Fitting an antibody to a phosphotyrosine protein phosphatase I domain

This site mixes acidic and basic side chains with hydrophobic patches and exposed backbone. A binder must cover the nonpolar surface while finding partners for the polar groups it takes out of water. The target is a phosphotyrosine protein phosphatase I domain-containing protein, and the binder is an antibody Fv. All structures and binding effects here are computed, not measured.

Target: MKVLFICNQNQNRSKTAEELFKDRFETKSAGLYNERPVTEKELFWADAIIVMEDEQRSEIAKRFPKKYMQKRILSLGIPDIYHYNQAELIELLNSKINKLL

Starting binder: VH: EVQLQQSGAELVRPGALVKLSCKASGFTFTNYEIHWVKQRPEQGLELIGWILPSFGRIIYDPKFQDKASITADTSSNTAYLQLSSLTSEDTAVYYCAREDSGFSLYWGQGTTLTVSS VL: DIKMTQSPSSMSASLGESVTITCKASRDIINVLSWYQQKPWKSPKTLIYYASRLADGVPSRFSGSGSGQDYSLTISSLESDDTATYYCLQGFDRLETFGSGTKLELK

Co-folded model of the target and the binder:
């Protein structure tokens, strides 16, 4: 399964998730508000799109309304307060992904 | 506007089967968890289980495993709760609620089920 | 299975007072906890999510705090409209669990 992880800056949450789950899924990550925002090609590539906060899911709906309607998009509810590979972030990611997938 | 419209009140006899409905609108139904919650008169809230249609994910509280069946019809954006072998213990208000990882929970209006001889 | 221990089960307080309701989880739930208010004959209403974030339209006299296993809801400057039952919910694992509820009555 191809999984695209998205957060705002693609530095901590989505990058941690991409690396953490690379042995379970084919993973990529992207940002919404960084220098190179997520593209429609990346959304097309994904079987599942996993955002960190519900606002990010809403933003994808605004930028890519057709892909939003066609794709499985889930929000994990993980706020932007964690560093790359922080232990609490890893535990949250594992719990949320095991719950949903 | 997010809406969860639940089916009307039910008065049923012991041993019967009932199917309660929860029709969703204003959001992409298949991408959200739909929870079913039981509340007996003057009692607390109990999770029955939840469904995430896009991944075919269904989870039950073990005490409801043999009582409840949760399904969804993605063509009508409707979740269902089926309750079997009804007893007086099943007399309660049943809520459906949308949850996405604890951000916010939007509740339906509830369906009152009365099991009476 | 994560057990939520909510206390007190009921309380009475006067207008303008401050009250605190607590929930203790049987394990660290990393702030994946929400608080709900339920008035008689009404559906529950979200007050707080992610332990401390105020839901839209909820007065700022409601606040949430805590981390790890220990969480609190504080209602300051109590008003008569605050008469309700309050519940916590952990959303950390697959089987989400409610606290047993706290019935708050104004004197």
């Amino acid at each position: 399964m191809k999984v695209l992880f998205i957060c705002n800056q693609n530095q901590n949450r989505s990058k941690t998730a991409e690396e953490l789950f690379k042995d379970r899924f084919e993973t990529k990550s992207a940002g919404l508000y960084n220098e190179r925002p997520v593209t429609e090609k990346e959304l097309f590539w994904a079987d599942a799109i996993i955002v960190m906060e519900d606002e990010q899911r809403s933003e994808i709906a605004k930028r890519f309304p057709k892909k939003y309607m066609q794709k499985r998009i889930l929000s994990l509810g993980i706020p932007d307060i964690y560093h790359y590979n922080q232990a609490e972030l890893i535990e949250l990611l594992n719990s949320k992904i095991n719950k949903l997938l | 506007e997010v809406q969860l419209q639940q089916s009307g009140a039910e008065l049923v006899r012991p041993g019967a089967l009932v199917k309660l409905s929860c029709k969703a609108s204003g959001f992409t139904f298949t991408n959200y968890e739909i929870h079913w919650v039981k509340q007996r008169p003057e009692q607390g809230l109990e999770l029955i289980g939840w469904i995430l249609p896009s991944f075919g994910r269904i989870i039950y509280d073990p005490k409801f495993q043999d009582k409840a069946s949760i399904t969804a019809d993605t063509s009508s954006n409707t979740a269902y709760l089926q309750l079997s072998s009804l007893t007086s213990e099943d007399t309660a208000v049943y809520y459906c609620a949308r949850e996405d990882s604890g951000f916010s929970l939007y509740w339906g209006q509830g369906t009152t089920l009365t099991v009476s001889s | 299975d994560i057990k939520m221990t909510q206390s007190p089960s009921s309380m009475s307080a006067s207008l303008g007072e401050s009250v605190t309701i607590t929930c203790k989880a049987s394990r660290d739930i990393i702030n994946v906890l929400s608080w709900y208010q339920q008035k008689p004959w009404k559906s529950p209403k979200t007050l707080i999510y992610y332990a401390s974030r105020l839901a839209d339209g909820v007065p700022s006299r409601f606040s949430g705090s805590g981390s790890g296993q220990d969480y609190s809801l504080t209602i300051s400057s109590l008003e008569s409209d605050d008469t309700a039952t309050y519940y916590c919910l952990q959303g950390f694992d697959r089987l989400e669990t409610f606290g047993s509820g706290t019935k708050l009555e104004l004197k």

Numbering is sequential along each chain, with binder residues marked heavy or light. The baseline is the best design so far.

1. Heavy D100, in CDR-H3, sits near the like-charged target D54. Would D100E be expected to raise or lower binding? Result: Raise it, most likely, and it is kept. The glutamate only grazes D54, so its extra length may let the charges separate.

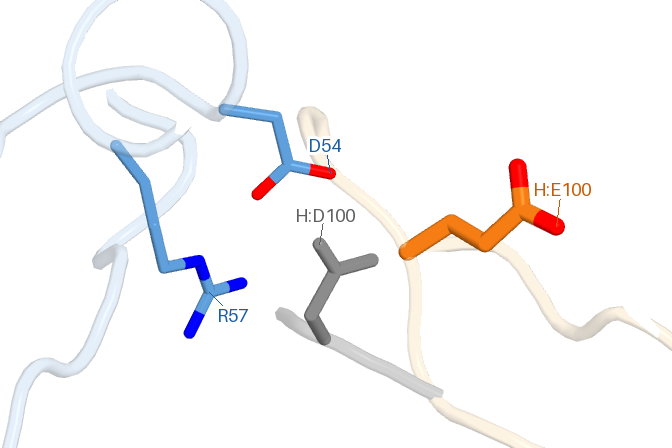
Heavy D100E near target D54 and R57, with the old side chain gray, the new one orange and target residues blue. These views use one predicted model apiece and draw its polar contacts as dashes; only those that persist from model to model count as bonds in the text.

2. Light Y50 rests on target P79 and hydrogen-bonds to target Y82. Would Y50D be expected to bind less well than the baseline? Result: Yes, it is predicted to bind less well. Aspartate just brushes target G77 and P79, and is probably too short to replace either contact.

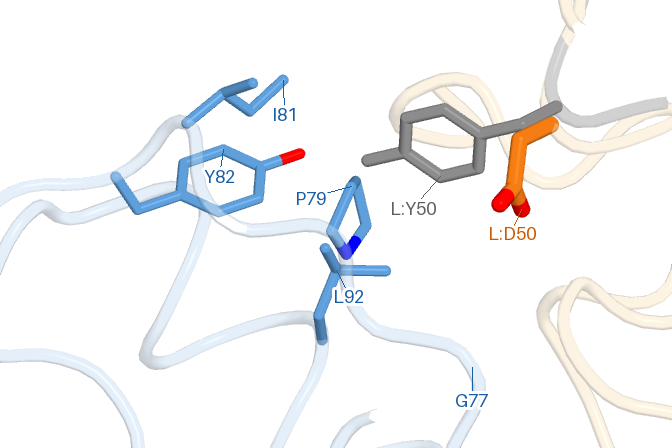
Light Y50D near target G77, P79 and Y82.

3. Heavy L52 lies against target L74 and L100, and light Y50 against target P79 and Y82. Does pairing heavy L52P with light Y50W affect predicted binding? Result: It seems to: predicted binding weakens greatly, with no reliable pose. Proline may distort CDR-H2, or tryptophan may crowd its site; the effects cannot be separated.

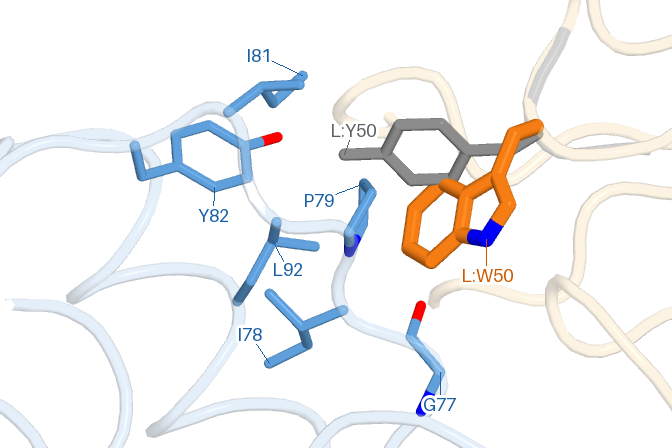
Light Y50W, overlaid on the earlier pose, near target P79 and Y82.

4. Heavy E99 has no consistent target contact. Is the E99H variant predicted to bind more tightly than the baseline? Result: No, it is predicted to bind far less tightly. No dependable pose emerges, and the contacts do not explain why.

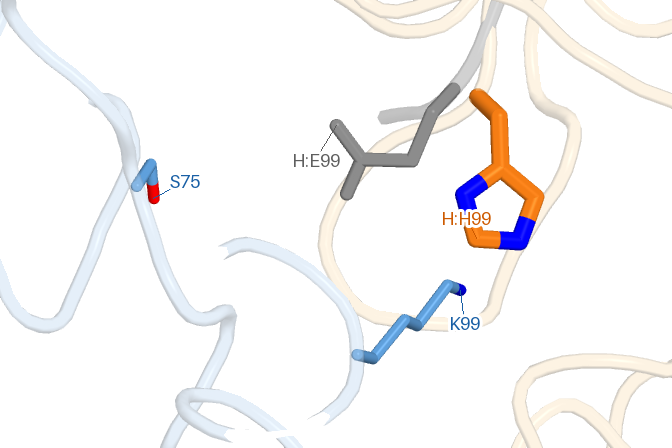
Heavy E99H, overlaid on the earlier pose, near target S75 and K99.

5. Heavy F55 nestles among target A48, R72, L74 and L101. Should F55Q be considered a downgrade? Result: Yes, a large predicted downgrade, leaving the pose uncertain. Polar glutamine is probably a poor filler for this largely hydrophobic patch.

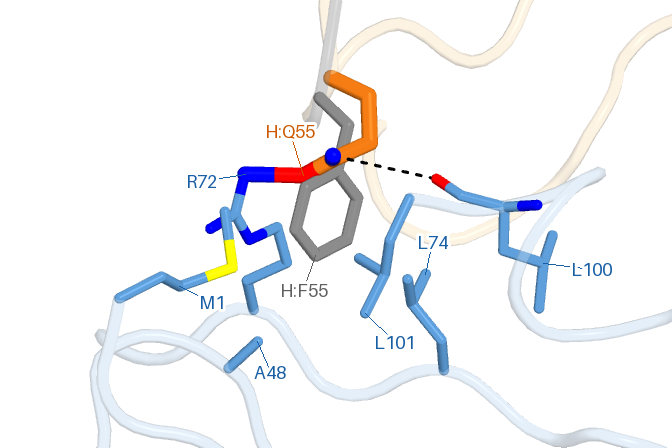
Heavy F55Q among target A48, R72, L74 and L101.

6. Heavy N31 touches target R72 and I73, hydrogen-bonding to the I73 backbone and, through its own backbone, to target R57. Would N31D be expected to raise or lower binding? Result: Lower it sharply, most likely, with no convincing pose. Despite the positive charges nearby, the backbone contact may need a hydrogen-bond donor, which aspartate's side chain lacks.

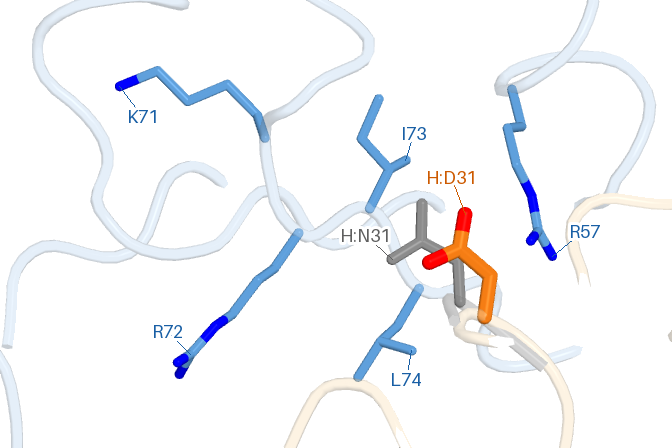
Heavy N31D near target R57, R72 and I73.

7. Heavy F103 skims target K96 and K99. Would F103N be expected to bind less well than the baseline? Result: No, better binding is predicted, and the variant becomes the baseline. Asparagine hydrogen-bonds to K96, suggesting that a small polar group suits these lysines better than a loosely placed ring.

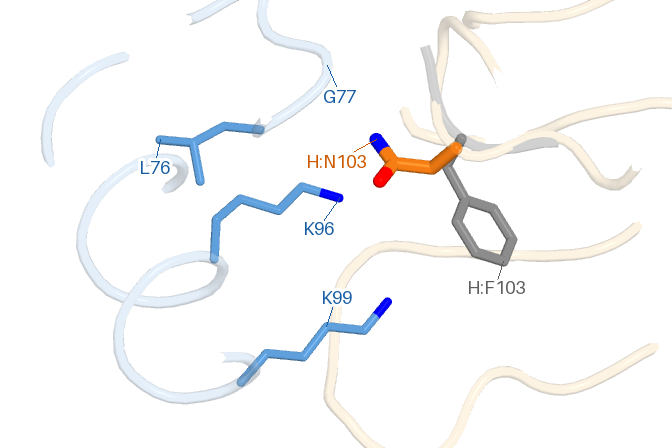
Heavy F103N near target K96 and K99.

8. Heavy N31 now hydrogen-bonds to the backbone of both target K71 and I73. Does N31I affect predicted binding? Result: It seems to: modelled binding weakens. Isoleucine leans on target R57 and K71, but the position's hydrogen bonds vanish. Heavy T28 also loses target Y68, and heavy L52 loses target L100. A new salt bridge from heavy E99 to target K99 and a backbone bond from heavy S101 to target D54 apparently cannot compensate.

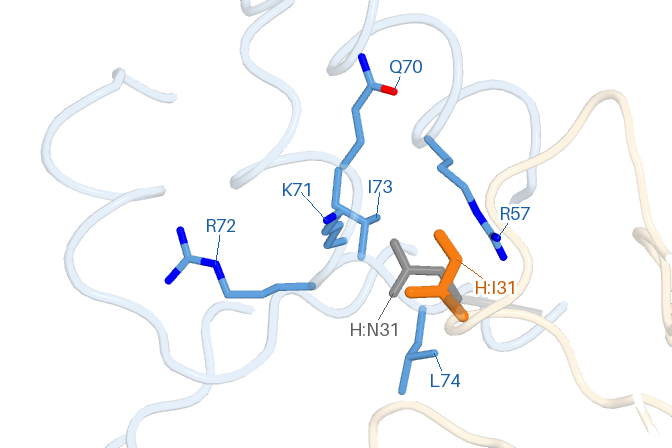
Heavy N31I near target R57, K71 and I73.

9. Heavy R57 hydrogen-bonds to the backbone of target N98 and K99, and heavy N31 to that of target K71 and I73. Is heavy R57E with N31I predicted to bind more tightly? Result: No, it is expected to bind far less tightly, and it has no trustworthy pose. N31I alone costs less, so R57E probably adds harm: glutamate cannot donate to backbone carbonyls.

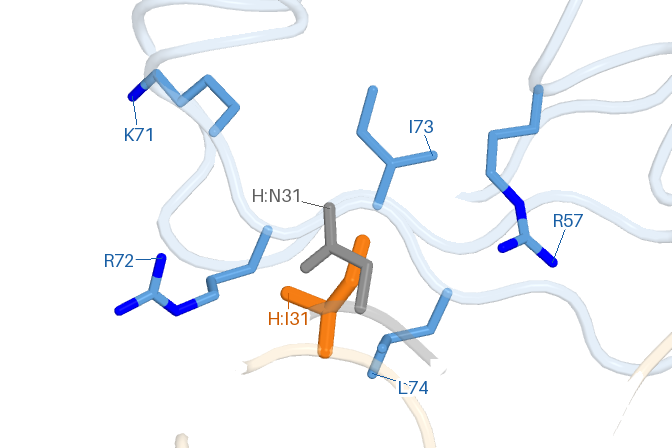
Heavy N31I near target K71, R72 and I73.

10. Heavy L52 sits against target L74 and L100. Should L52F count as a downgrade? Result: Yes, a steep predicted one. Phenylalanine reaches both leucines, but heavy T28, N31 and E33 lose packing on target Y68, R72 and L100, respectively. The bulkier ring may push CDR-H1 away.

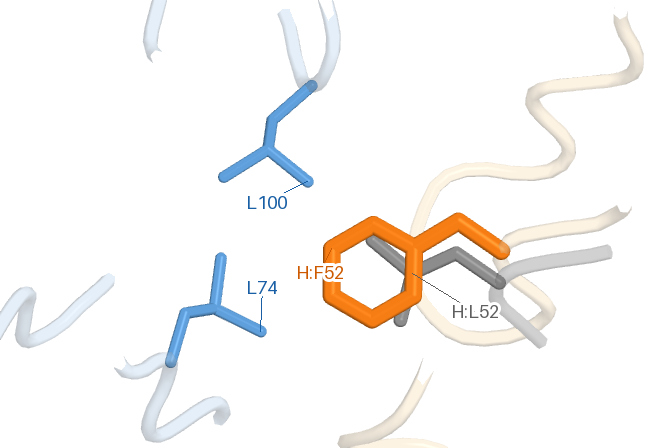
Heavy L52F beside target L74 and L100.

11. Heavy E33 forms a salt bridge with target K99 and touches target L100, while heavy S101 grazes target D54. Would E33A with S101A be expected to raise or lower binding? Result: Raise it, most likely, and both are kept. Neither alanine makes much contact. However, heavy W50 gains packing on L100, and the backbones of heavy S54 and light G91 bond to target R72 and K99, respectively. Smaller side chains may allow closer seating, though neither substitution earns the credit alone.

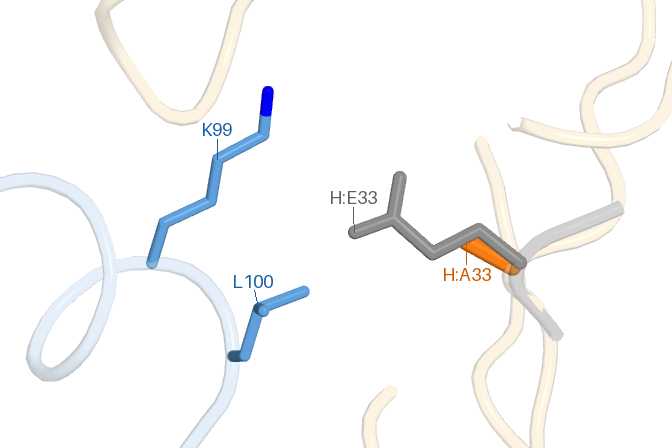
Heavy E33A near target K99 and L100.

12. Light D93 hydrogen-bonds through its backbone to target K99. Would D93W be expected to bind less well than the baseline? Result: Yes, it is predicted to bind much less well, with no settled pose. Tryptophan has the same backbone atoms, so its bulk or the lost charge may disturb CDR-L3.

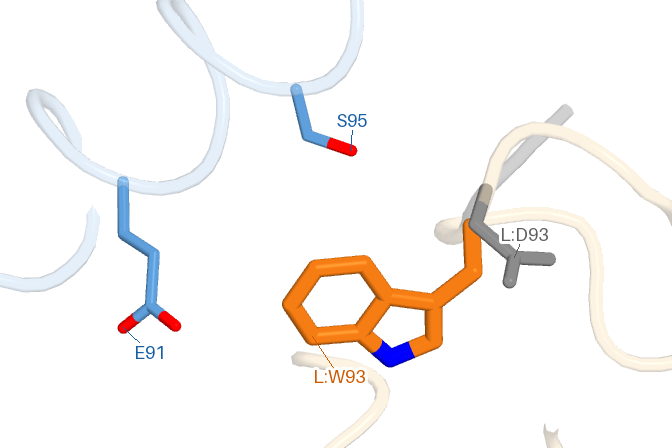
Light D93W, overlaid on the earlier pose, near target E91 and S95.

13. Heavy N31 bonds to the backbone of target I73, and heavy R57 to that of target N98 and K99. Does heavy N31Q with R57K affect predicted binding? Result: It seems to: computed binding weakens. Glutamine bonds to target Y68 instead of I73, while lysine keeps the K99 bond, loses N98 and touches target L100. The recent heavy W50 and S54 contacts also disappear. Similar chemistry may not make up for altered reach, though either substitution could be responsible.

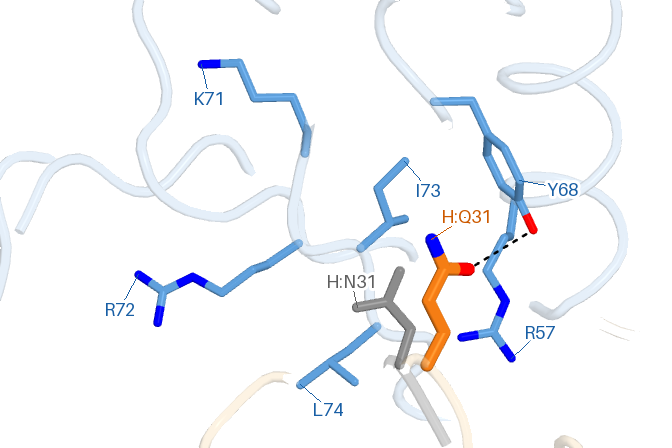
Heavy N31Q near target R57, Y68 and I73.

14. Heavy N31 contacts target R57, R72 and I73, heavy Y32 rests on target R57, and light Y50 meets target P79 and Y82. Is the variant with heavy N31R, heavy Y32R and light Y50L predicted to bind more tightly? Result: No, it is predicted to bind far less tightly, with no credible pose. The arginines may repel this basic patch, and leucine lacks tyrosine's hydroxyl, but no single cause is isolated.

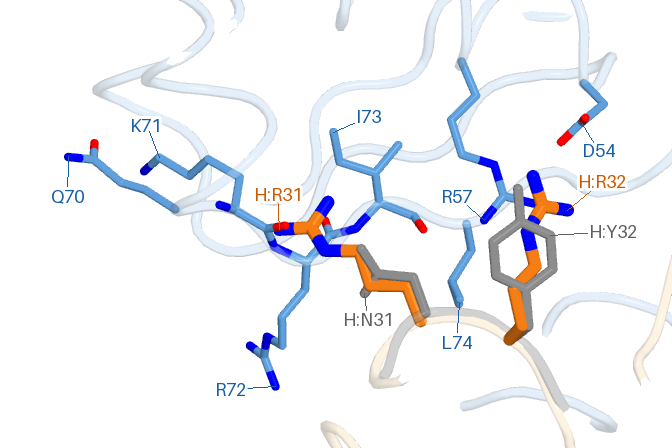
Heavy N31R and Y32R, overlaid on the earlier pose, near target R57, K71 and R72.

15. Heavy T28 brushes target Y68, heavy Y32 lies on target R57, and heavy E100 has no lasting contact. Should T28H, Y32F and E100Q together count as a downgrade? Result: No, a predicted upgrade, and all are kept. Histidine packs against target Y68 and M69, phenylalanine stays on R57, and glutamine grazes target D54. Heavy N103 bonds to the target G77 backbone, although heavy E99 now sits near like-charged D54. Added packing and one less negative charge may both help.

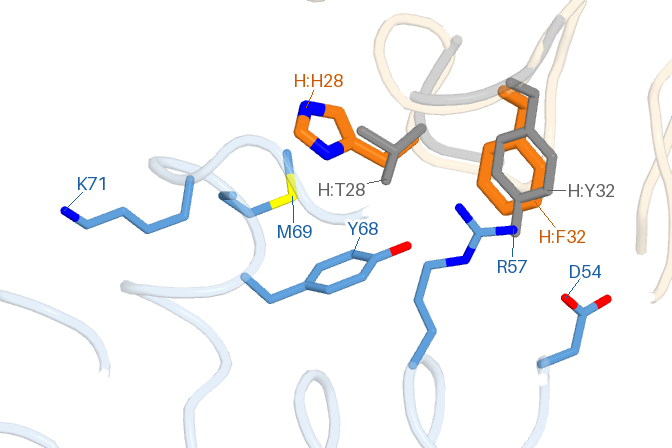
Heavy T28H and Y32F near target R57, Y68 and M69.

16. Heavy L52 touches target L74 and L100, while light F92 covers target E91, L92 and S95. Would heavy L52M with light F92Y be expected to raise or lower binding? Result: Lower it greatly, most likely. Methionine loses L100, and tyrosine hydrogen-bonds to E91 but loses L92. The lost hydrophobic packing, at either position or both, may outweigh the polar gains, which include a heavy R57 bond to the target L101 backbone.

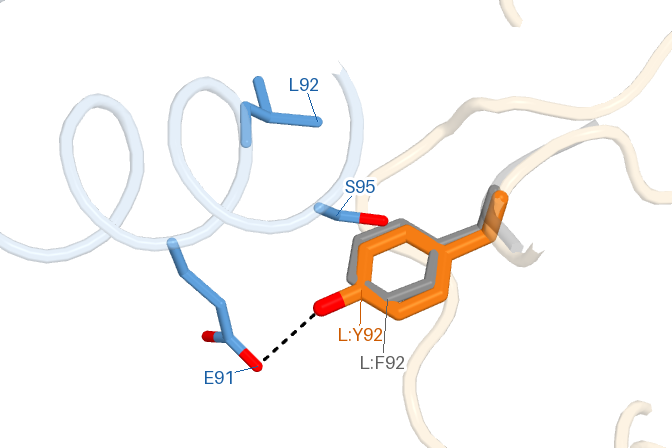
Light F92Y near target E91, L92 and S95.

17. Heavy F32 rests on target R57, and light I30 on target E88, E91 and L92. Would heavy F32Y with light I30L be expected to bind less well than the baseline? Result: No, comparable binding is predicted, so the baseline stays. Leucine keeps the same partners, and tyrosine adds a hydrogen bond to R57. Heavy H28 gains a bond to the target Y68 backbone while heavy A101 loses one to target D54, so small changes may cancel.

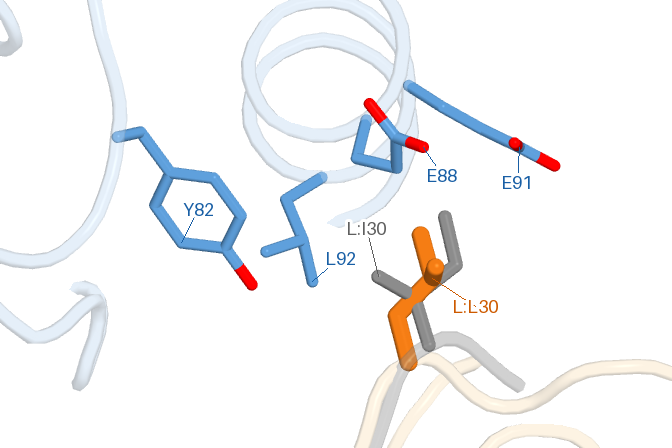
Light I30L near target E88, E91 and L92.

The best design is variant 15, carrying heavy T28H, Y32F, E33A, E100Q, S101A and F103N. Its modelled interface is confident, and it is predicted to bind far better than the start.

Final binder: VH: EVQLQQSGAELVRPGALVKLSCKASGFHFTNFAIHWVKQRPEQGLELIGWILPSFGRIIYDPKFQDKASITADTSSNTAYLQLSSLTSEDTAVYYCAREQAGNSLYWGQGTTLTVSS VL: DIKMTQSPSSMSASLGESVTITCKASRDIINVLSWYQQKPWKSPKTLIYYASRLADGVPSRFSGSGSGQDYSLTISSLESDDTATYYCLQGFDRLETFGSGTKLELK

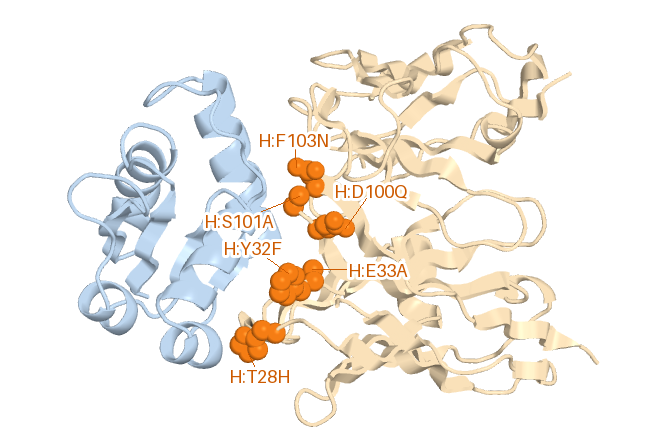
The final complex, with the target pale blue, the binder pale orange and side chains changed from the start as orange spheres.

The predictions favor a hydrophobic core, with heavy L52 and F55 around target L74, L100 and L101, and light F92 and I30 on target L92. Aromatic rings suit the flanks: light Y50 on target P79 and Y82, heavy F32 or Y32 on target R57, and possibly heavy H28 on target Y68. Exposed target backbone appears to want well-placed donors, namely heavy N31, R57 and N103. Target K99 is held by light E96 and the CDR-L3 backbone, and heavy positions 33 and 101 can be small.

The predictions disfavor aspartate at heavy 31, heavy 100 or light 50, glutamine at heavy 55, and large rings at heavy 52 or light 93. Heavy N31 is best left alone, as is heavy E99, whose replacement fares badly even when it shows no steady target contact.